The surface that this binder covers is a pair of exposed β-strand edges on a SUF system FeS cluster assembly SufBD core domain-containing protein from the Microgenomates group. One strand mixes hydrophobic residues with a row of glutamates. The other is rich in small residues and carries a histidine, and a short polar loop joins the two.

Target sequence: MKKRTQGIKDSRTQDVERFLVTEPGKYEYEVIMDELNSEKDLLGIIKAETEGDYEINLLSRHEVGKTKCRVEVKGIVSNGARVKVKGRVKIDEGAIGSDSFLAMKLLMLDNRSLAVAEPELEIENNEVKASHSASVGRIDEEQLFYLATRGVSKSEAEKLIIKGFLGVE

Starting sequence of the 66-residue minibinder: VRLERLRPEDDGLRATAEIEDGNAHVHAEYDPPPDAPPRRFRLRTRIVLEGDDPTVRFPFEPLPPR

Co-folded model of the target and the binder:
């Protein structure tokens, strides 16, 4: 299934357009910077808690200059889920003064799962600022131990850590 | 514990990776100075975590001429 994200400011999502992935499948999202001096933010949440293949493909493309784009994807990977997040920042030749950032953060909750983060920069013009980051890691055992010393079960400690990681209430 | 630092290019492109205790973090940034030679390129970062040890790669590819 393919989705195209357009007009973050036009959608009245206030500050950030968002997506949520909870089931195996193939997902495609795009943020196209096609209006001079515009700014768009996208936040993706992946809750991959059932076994299967989750493929998320992102494109942030700057077609005109003086635009700012921020894309962040956060994911939970557990229960044998195989999660692959591929994101591309593409800055076209004429998009002078583009400022682009792409971040991917995946938290793996067990050892039988697979987490792949693949951010990509494609630069056609050097009058730009572009960056990406990716973090893939496991739940912090020291934090689980600390909470256990305070009487919090492993199940509840994991829920607290996941809530903090995803930033949802 | 494993720390890796990757720097594929100098003219405004910085790429670093840290691997520690089964966790990996990478950062890549292109912010060239005003007088840097023009660059057209693709930088692909890949982190894979399966089992205990992550792997990290930074393939860099100059784009073909226009």
């Amino acid at each position: 299934m393919k989705k195209r994200t357009q007009g973050i400011k036009d959608s009245r999502t206030q500050d950030v357009e968002r997506f949520l992935v909870t089931e195996p499948g193939k997902y495609e999202y795009e943020v196209i910077m096609d209006e001079l001096n515009s700014e768009k933010d996208l936040l993706g949440i992946i809750k991959a808690e059932t076994e299967g293949d989750y493929e998320i493909n992102l494109l942030s493309r700057h077609e005109v200059g003086k635009t700012k784009c921020r894309v962040e994807v956060k994911g939970i990977v557990s229960n044998g889920a195989r999660v692959k997040v591929k994101g591309r920042v593409k800055i076209d030749e004429g998009a002078i003064g583009s400022d682009s950032f792409l971040a991917m953060k995946l938290l793996m909750l067990d050892n039988r799962s697979l987490a792949v983060a693949e951010p990509e920069l494609e630069i056609e013009n050097n009058e730009v600022k572009a960056s990406h980051s990716a973090s893939v890691g496991r739940i912090d055992e020291e934090q689980l131990f600390y909470l256990a010393t305070r009487g919090v079960s492993k199940s509840e400690a994991e829920k607290l850590i996941i809530k903090g990681f995803l930033g949802v209430e | 514990v494993r720390l890796e630092r990757l720097r594929p290019e100098d003219d405004g492109l910085r790429a670093t990776a840290e691997i520690e205790d089964g966790n990996a973090h990478v950062h890549a940034e292109y912010d060239p100075p005003p007088d840097a030679p023009p660059r057209r390129f693709r930088l692909r970062t890949r982190i894979v975590l399966e089992g205990d040890d992550p792997t990290v790669r930074f393939p860099f590819e100059p784009l073909p001429p226009r």

All the structures and effects on binding described here are computed, not measured, and may be mistaken.

Binder strand 3 pairs through backbone hydrogen bonds with target Ala130 to Val136, and binder strand 4 pairs with target Ala115 to Ile123. Side chains alternate direction along a strand, so neighbours in sequence meet different surroundings. Each variant is made from, and compared with, the current lead, meaning the best design so far.

The first variant combines Leu49→Ser, at the end of strand 4, with Arg66→Lys at the C-terminus. The pair is predicted to be neutral. Serine keeps the backbone bond to target Ala115 but gives up leucine's contacts with target Met108, Val136, Gly137 and Arg138. Lysine preserves a salt bridge to target Glu93 and adds one to Glu124. A loss and a gain may be cancelling, although neither substitution is isolated. The starting design remains the current lead.

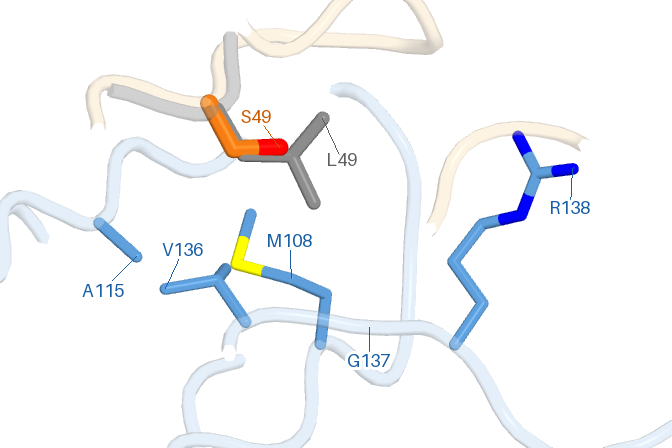
Leu49→Ser, with the old side chain in gray, the new one in orange, and target Met108, Ala115 and Val136 to Arg138 in blue. Here and below, any dashes link polar atoms that lie close in one sampled model; a bond that most other predictions lack is treated as absent in the text.

With Asn23→Arg, at the start of strand 3, predicted affinity rises. Asparagine lies against target Gly137 and hydrogen-bonds to the backbone of Arg138, whereas the longer, positive arginine forms a salt bridge with target Asp140. Target Arg138 also changes partners: it loses a bond to binder Gly51 but gains a backbone bond with Gly22 and a salt bridge with Asp52. The benefit plausibly comes from this whole rearrangement. Arg23 is carried forward into the current lead.

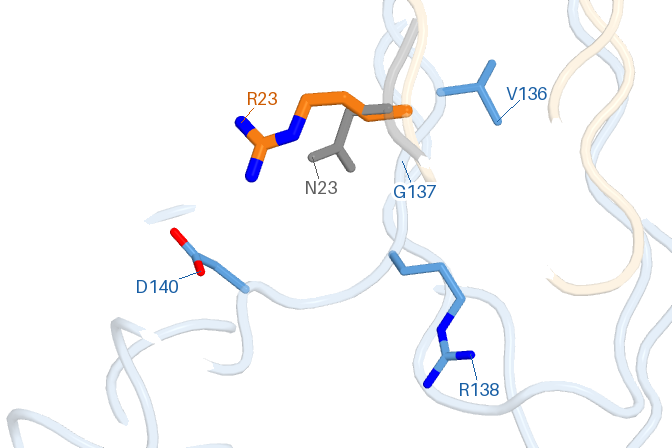
Asn23→Arg beside target Val136, Gly137, Arg138 and Asp140.

Ala28→Gln in strand 3 and Phe41→Tyr in strand 4 together have a strongly negative predicted effect. Glutamine adds a hydrogen bond to target His132, while binder Thr45 loses both its hydrogen bond and its packing with that histidine. Tyrosine keeps the backbone pairing with target Ile123 but loses phenylalanine's side-chain contact there. Crowding at the histidine, poorer hydrophobic packing or both could be responsible.

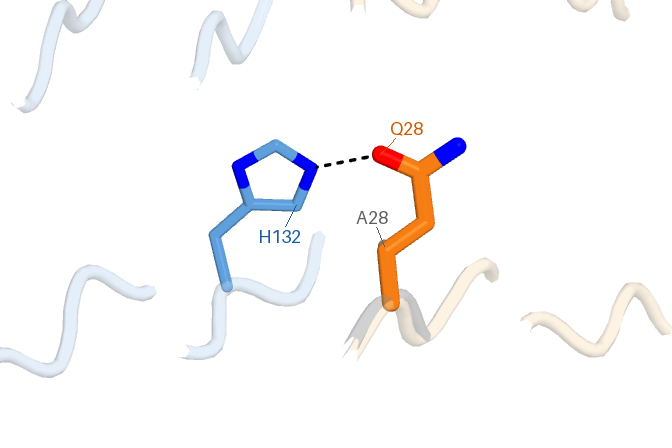
Ala28→Gln with target His132.

Arg46→Leu, in strand 4, is predicted to be deleterious. Either side chain rests against target Glu118, but leucine offers no positive charge to complement the acid, which may account for the result. Elsewhere, binder His25 loses its hydrogen bonds to target Ala134 and Ser135, and binder Thr45 no longer fits closely against target His132.

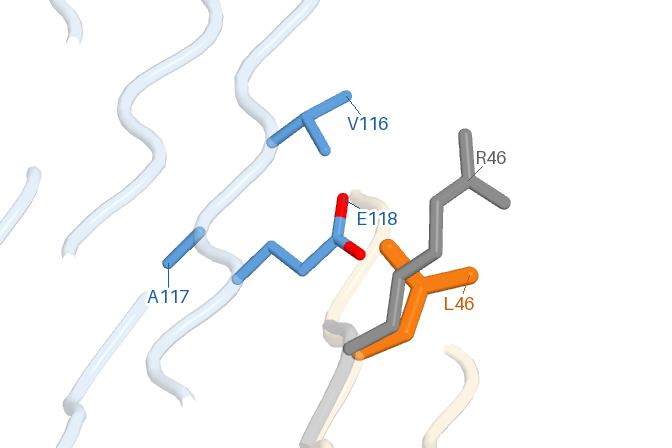
Arg46→Leu opposite target Val116, Ala117 and Glu118.

When Leu49→Ile is introduced, predicted affinity falls. Isoleucine retains the backbone bond to target Ala115 and the contacts with Met108 and Val136, but no longer reaches Gly137. Leucine and isoleucine are alike in size and hydrophobicity, so the likely difference is shape: isoleucine branches closer to the backbone.

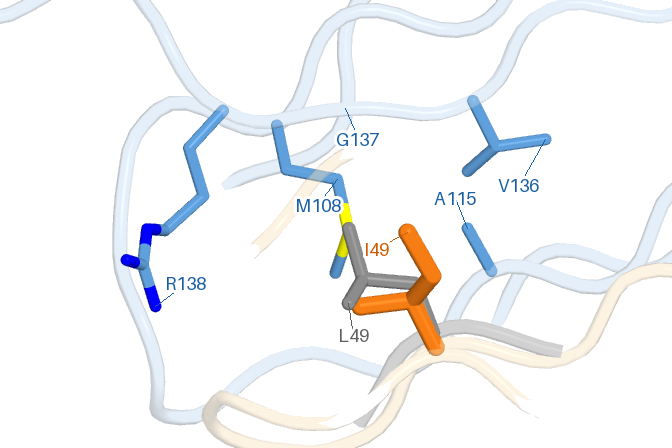
Leu49→Ile among target Met108, Ala115, Val136, Gly137 and Arg138.

For Gly51→His, in the loop after strand 4, the predicted effect is negative. Glycine only grazes target Met108, Asn111, Ser113 and Arg138. Histidine makes a hydrogen bond to the backbone of target Asn111, and binder Arg44 gains a salt bridge to target Glu118, while binder His25 loses its bond to target Ala134. These contacts do not readily explain the outcome. Perhaps the loop needs glycine's conformational freedom.

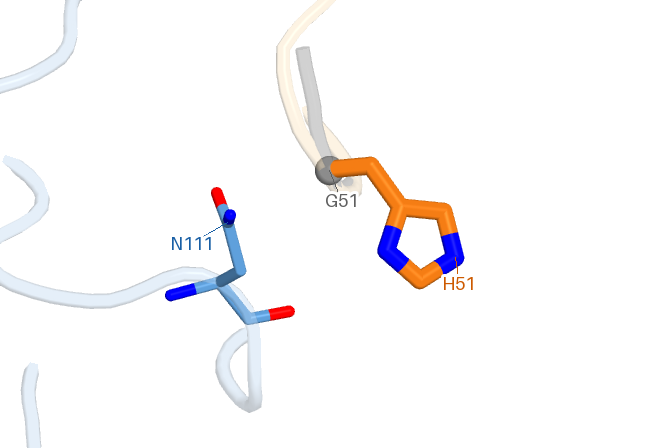
Gly51→His next to target Asn111.

Tyr30→Leu, at the end of strand 3, is predicted to be deleterious. Tyrosine spans target Ile123 and Val128, on either side of the connecting loop. Leucine keeps Ile123 and the backbone bond to target Ala130 but trades Val128 for Asn126. Binder Pro32 and Thr45 also lose their packing against target Asn126 and His132, respectively. The broad aromatic ring seems better able to fill this corner.

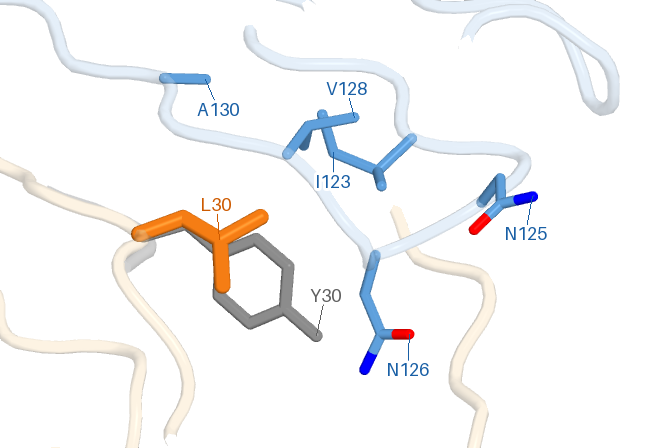
Tyr30→Leu with target Ile123, Asn125, Asn126, Val128 and Ala130.

Thr45→Val is next paired with Arg46→Leu in strand 4, and predicted affinity falls. Valine resembles threonine in shape but has no hydroxyl. It maintains the contacts with target Pro119 and loses those with His132. Leu46 still touches target Glu118, and binder His25 loses its bond to target Ser135. Because Arg46→Leu is already unfavourable alone, this variant cannot tell us what the valine costs.

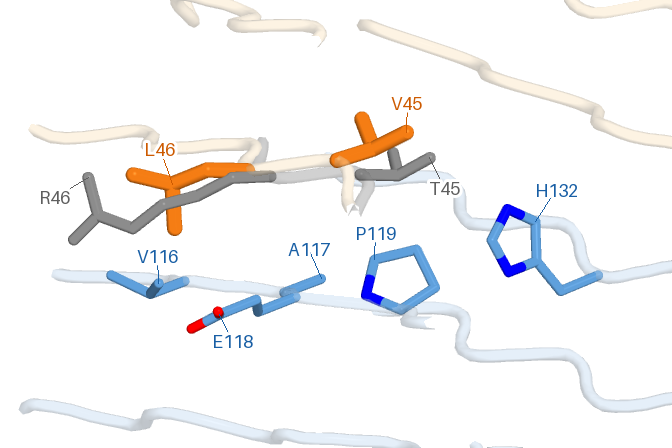
Thr45→Val and Arg46→Leu with target Val116 to Pro119 and His132.

Leu43→Ala in strand 4 and Glu50→Arg in the following loop together have a strongly positive predicted effect. The contacts hardly change and leave the gain unexplained: binder residue 43 still pairs with the backbone of target Leu121, residue 50 still leans on target Leu114, and Asp31 merely loses a contact with target Lys129. Alanine may relieve crowding near target His132, and the charge reversal may suit an acidic surface, but neither substitution can be credited separately. Both join Arg23 in the current lead.

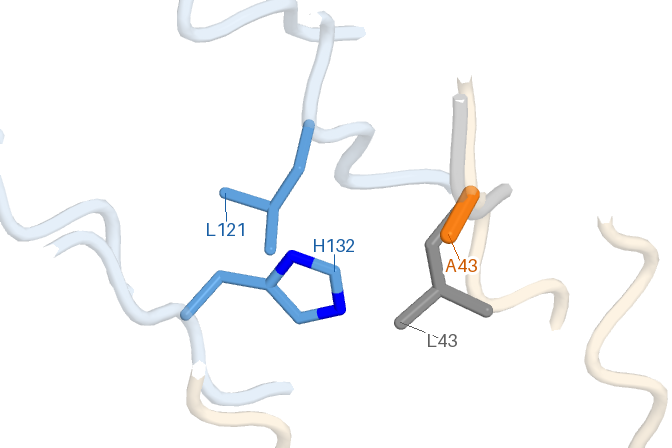
Leu43→Ala near target Leu121 and His132.

Combining Ala43→Asn with Arg66→Gly makes predicted affinity fall sharply. Asparagine hydrogen-bonds to target His132, and binder Thr45 loses its hold on that residue. The same exchange appears with Gln28, which suggests that a new polar neighbour can displace the histidine's existing partner. Glycine, meanwhile, removes the C-terminal salt bridges to target Glu93 and Glu124, so either substitution could be costly.

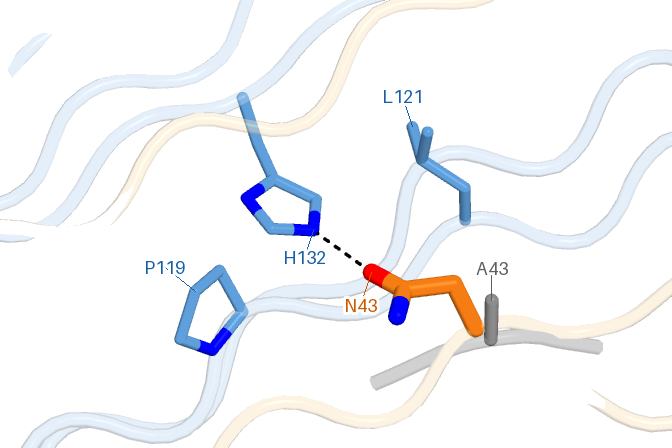
Ala43→Asn with target Pro119, Leu121 and His132.

Leu63→His, in the C-terminal tail, is predicted to be strongly deleterious. Leucine lies against target Glu122 and Glu124, whose side chains have nonpolar stems beneath their charged tips. Histidine makes no lasting contact with the target. The changes extend to strand 4, where binder Arg44 loses its salt bridge to target Glu120, Thr45 parts from target His132, and Arg46 comes near the like charge of target Lys84. Leucine may therefore help to seat the binder as a whole.

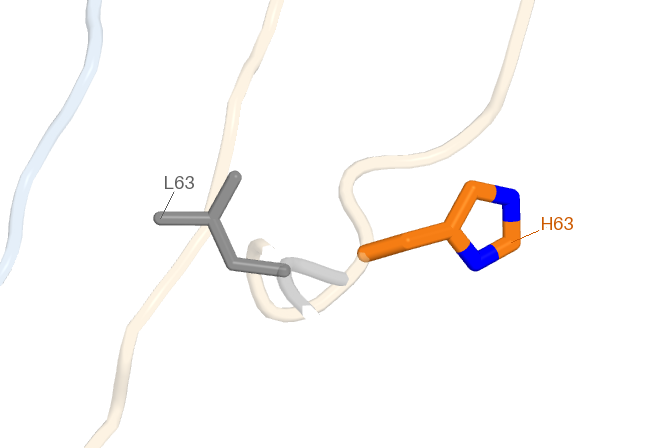
Leu63→His, with the old binder laid onto the new pose and no target residue near enough to be drawn.

For Glu29→Tyr in strand 3 together with Phe41→Gln, the predicted effect is large and negative. Tyrosine touches target Ser131, as glutamate does. Glutamine keeps the backbone bond to target Ile123 but loses the side-chain packing, and binder Leu63 loses contact with target Glu124. Both replacements of Phe41 thus give up the same hydrophobic contact and fare much worse. This points toward a role for phenylalanine, though each comes with a second substitution.

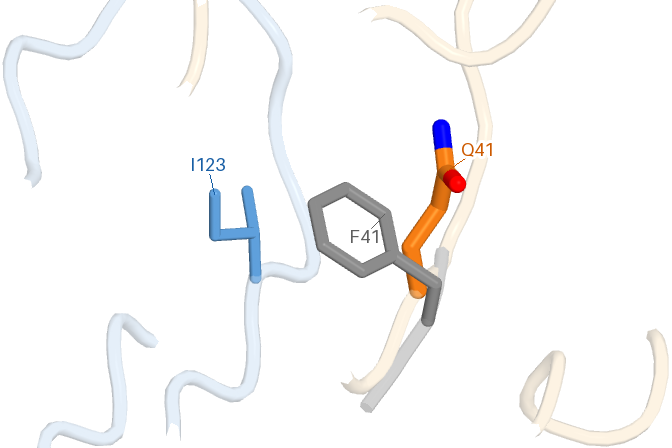
Phe41→Gln beside target Ile123.

With Leu49→Tyr, predicted affinity falls steeply. Tyrosine keeps all of leucine's partners and also reaches target Arg138. That arginine loses its backbone pairing with binder Gly22 and bonds to Arg23 instead. Farther away, binder Tyr30 loses a hydrogen bond to target Asn126, and Thr45 loses packing with target His132. The bulky ring probably distorts the fit. Since serine is tolerated, at least alongside Lys66 in the starting design, an ill-fitting side chain here may cost more than a small one.

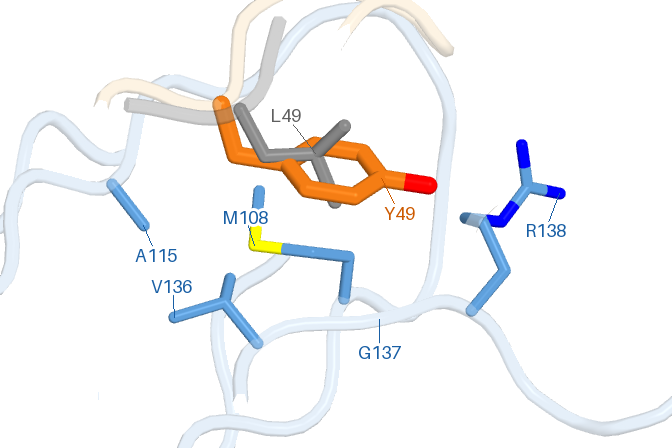
Leu49→Tyr among target Met108, Ala115, Val136, Gly137 and Arg138.

Arg44→Thr, in the middle of strand 4, is predicted to be neutral. Arginine lies across target Glu118 and Glu120 and forms a salt bridge with the latter. Threonine reaches only Glu120, but both touches it and hydrogen-bonds to it, which appears to be an adequate replacement. The current lead keeps its arginine.

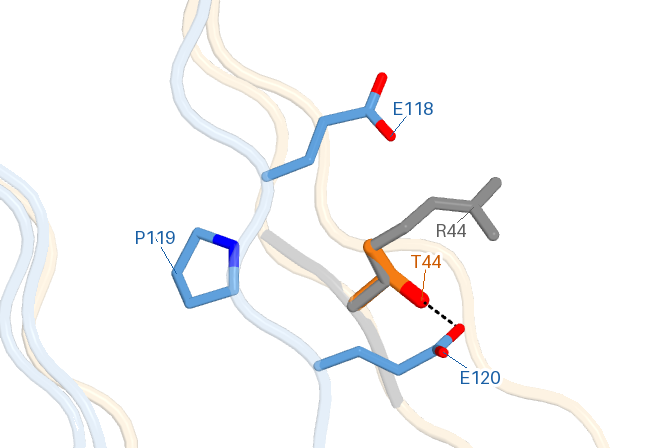
Arg44→Thr opposite target Glu118, Pro119 and Glu120.

At the same position, Arg44→Tyr has a negative predicted effect. Tyrosine rests on target Glu120 with neither a salt bridge nor a hydrogen bond, and the contact with Glu118 disappears. Threonine gives up Glu118 without penalty, so the comparison suggests that what matters is a polar interaction with Glu120, charged or not.

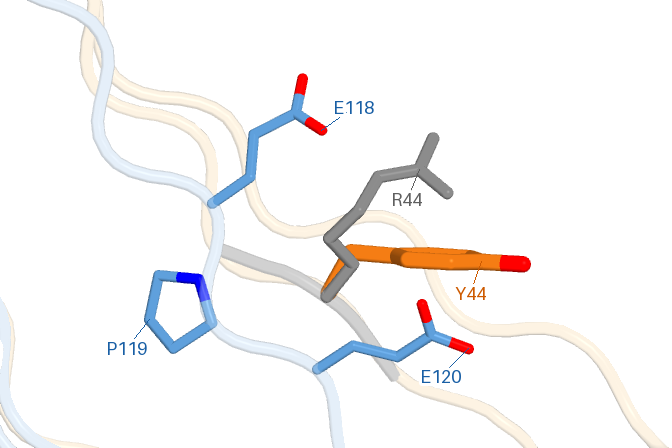
Arg44→Tyr opposite target Glu118, Pro119 and Glu120.

Thr45→Val, now made alone, is predicted to be strongly deleterious. Valine preserves the backbone bond to target Pro119 and sits against both Pro119 and His132. The hydrogen bond to His132 is gone, however, and binder Ala28 loses its packing against that histidine. Since the substitution only exchanges a hydroxyl for a methyl group, it is good evidence that this hydrogen bond matters in the modelled complex.

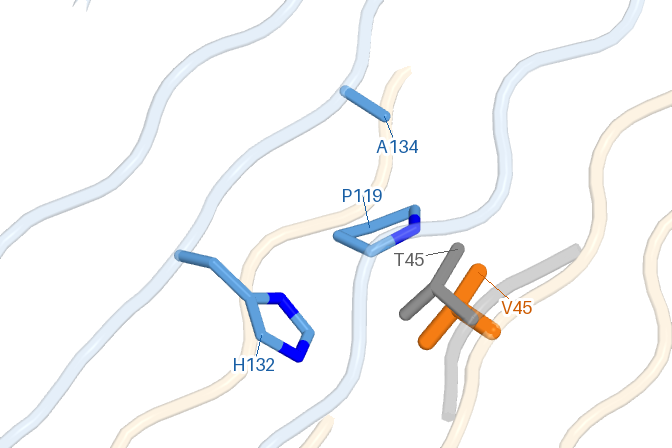
Thr45→Val with target Pro119, His132 and Ala134.

The best design overall carries Asn23→Arg, Leu43→Ala and Glu50→Arg. It is predicted to bind far better than the starting design, and its interface is modelled with confidence.

Final sequence: VRLERLRPEDDGLRATAEIEDGRAHVHAEYDPPPDAPPRRFRARTRIVLRGDDPTVRFPFEPLPPR

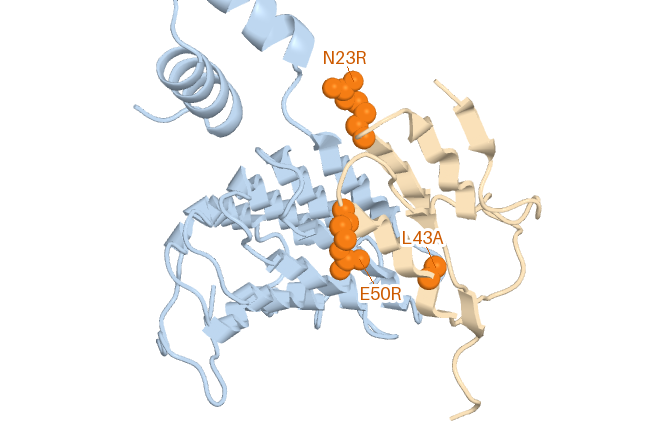
The whole final complex, with the target in pale blue, the binder in pale orange, and binder Arg23, Ala43 and Arg50 as orange spheres.

The predictions favour a binder that pairs its backbone with both target strands and fits its side chains closely between them. At the centre, target His132 is best served by threonine at binder position 45, apparently with small neighbours such as Ala28 and Ala43. On either side, the preferred binder residues are Tyr30 and probably Phe41 against target Ile123, Leu49 against target Met108 and Val136, and Leu63 over target Glu122 and Glu124.

Along the target's glutamates, the predictions favour arginine at binder position 46 and a hydrogen-bond donor, such as arginine or threonine, at 44. They also favour glycine at 51, Arg50 in combination with Ala43, and arginine at 23, although its salt bridge to target Asp140 is absent from the final model. The changes to avoid are removing the Thr45 hydroxyl, placing rival polar side chains beside target His132, putting isoleucine or a large ring at binder position 49, and giving up the nonpolar contacts of Phe41 or Leu63. On this surface, a new contact often fails to make up for the ones it disturbs.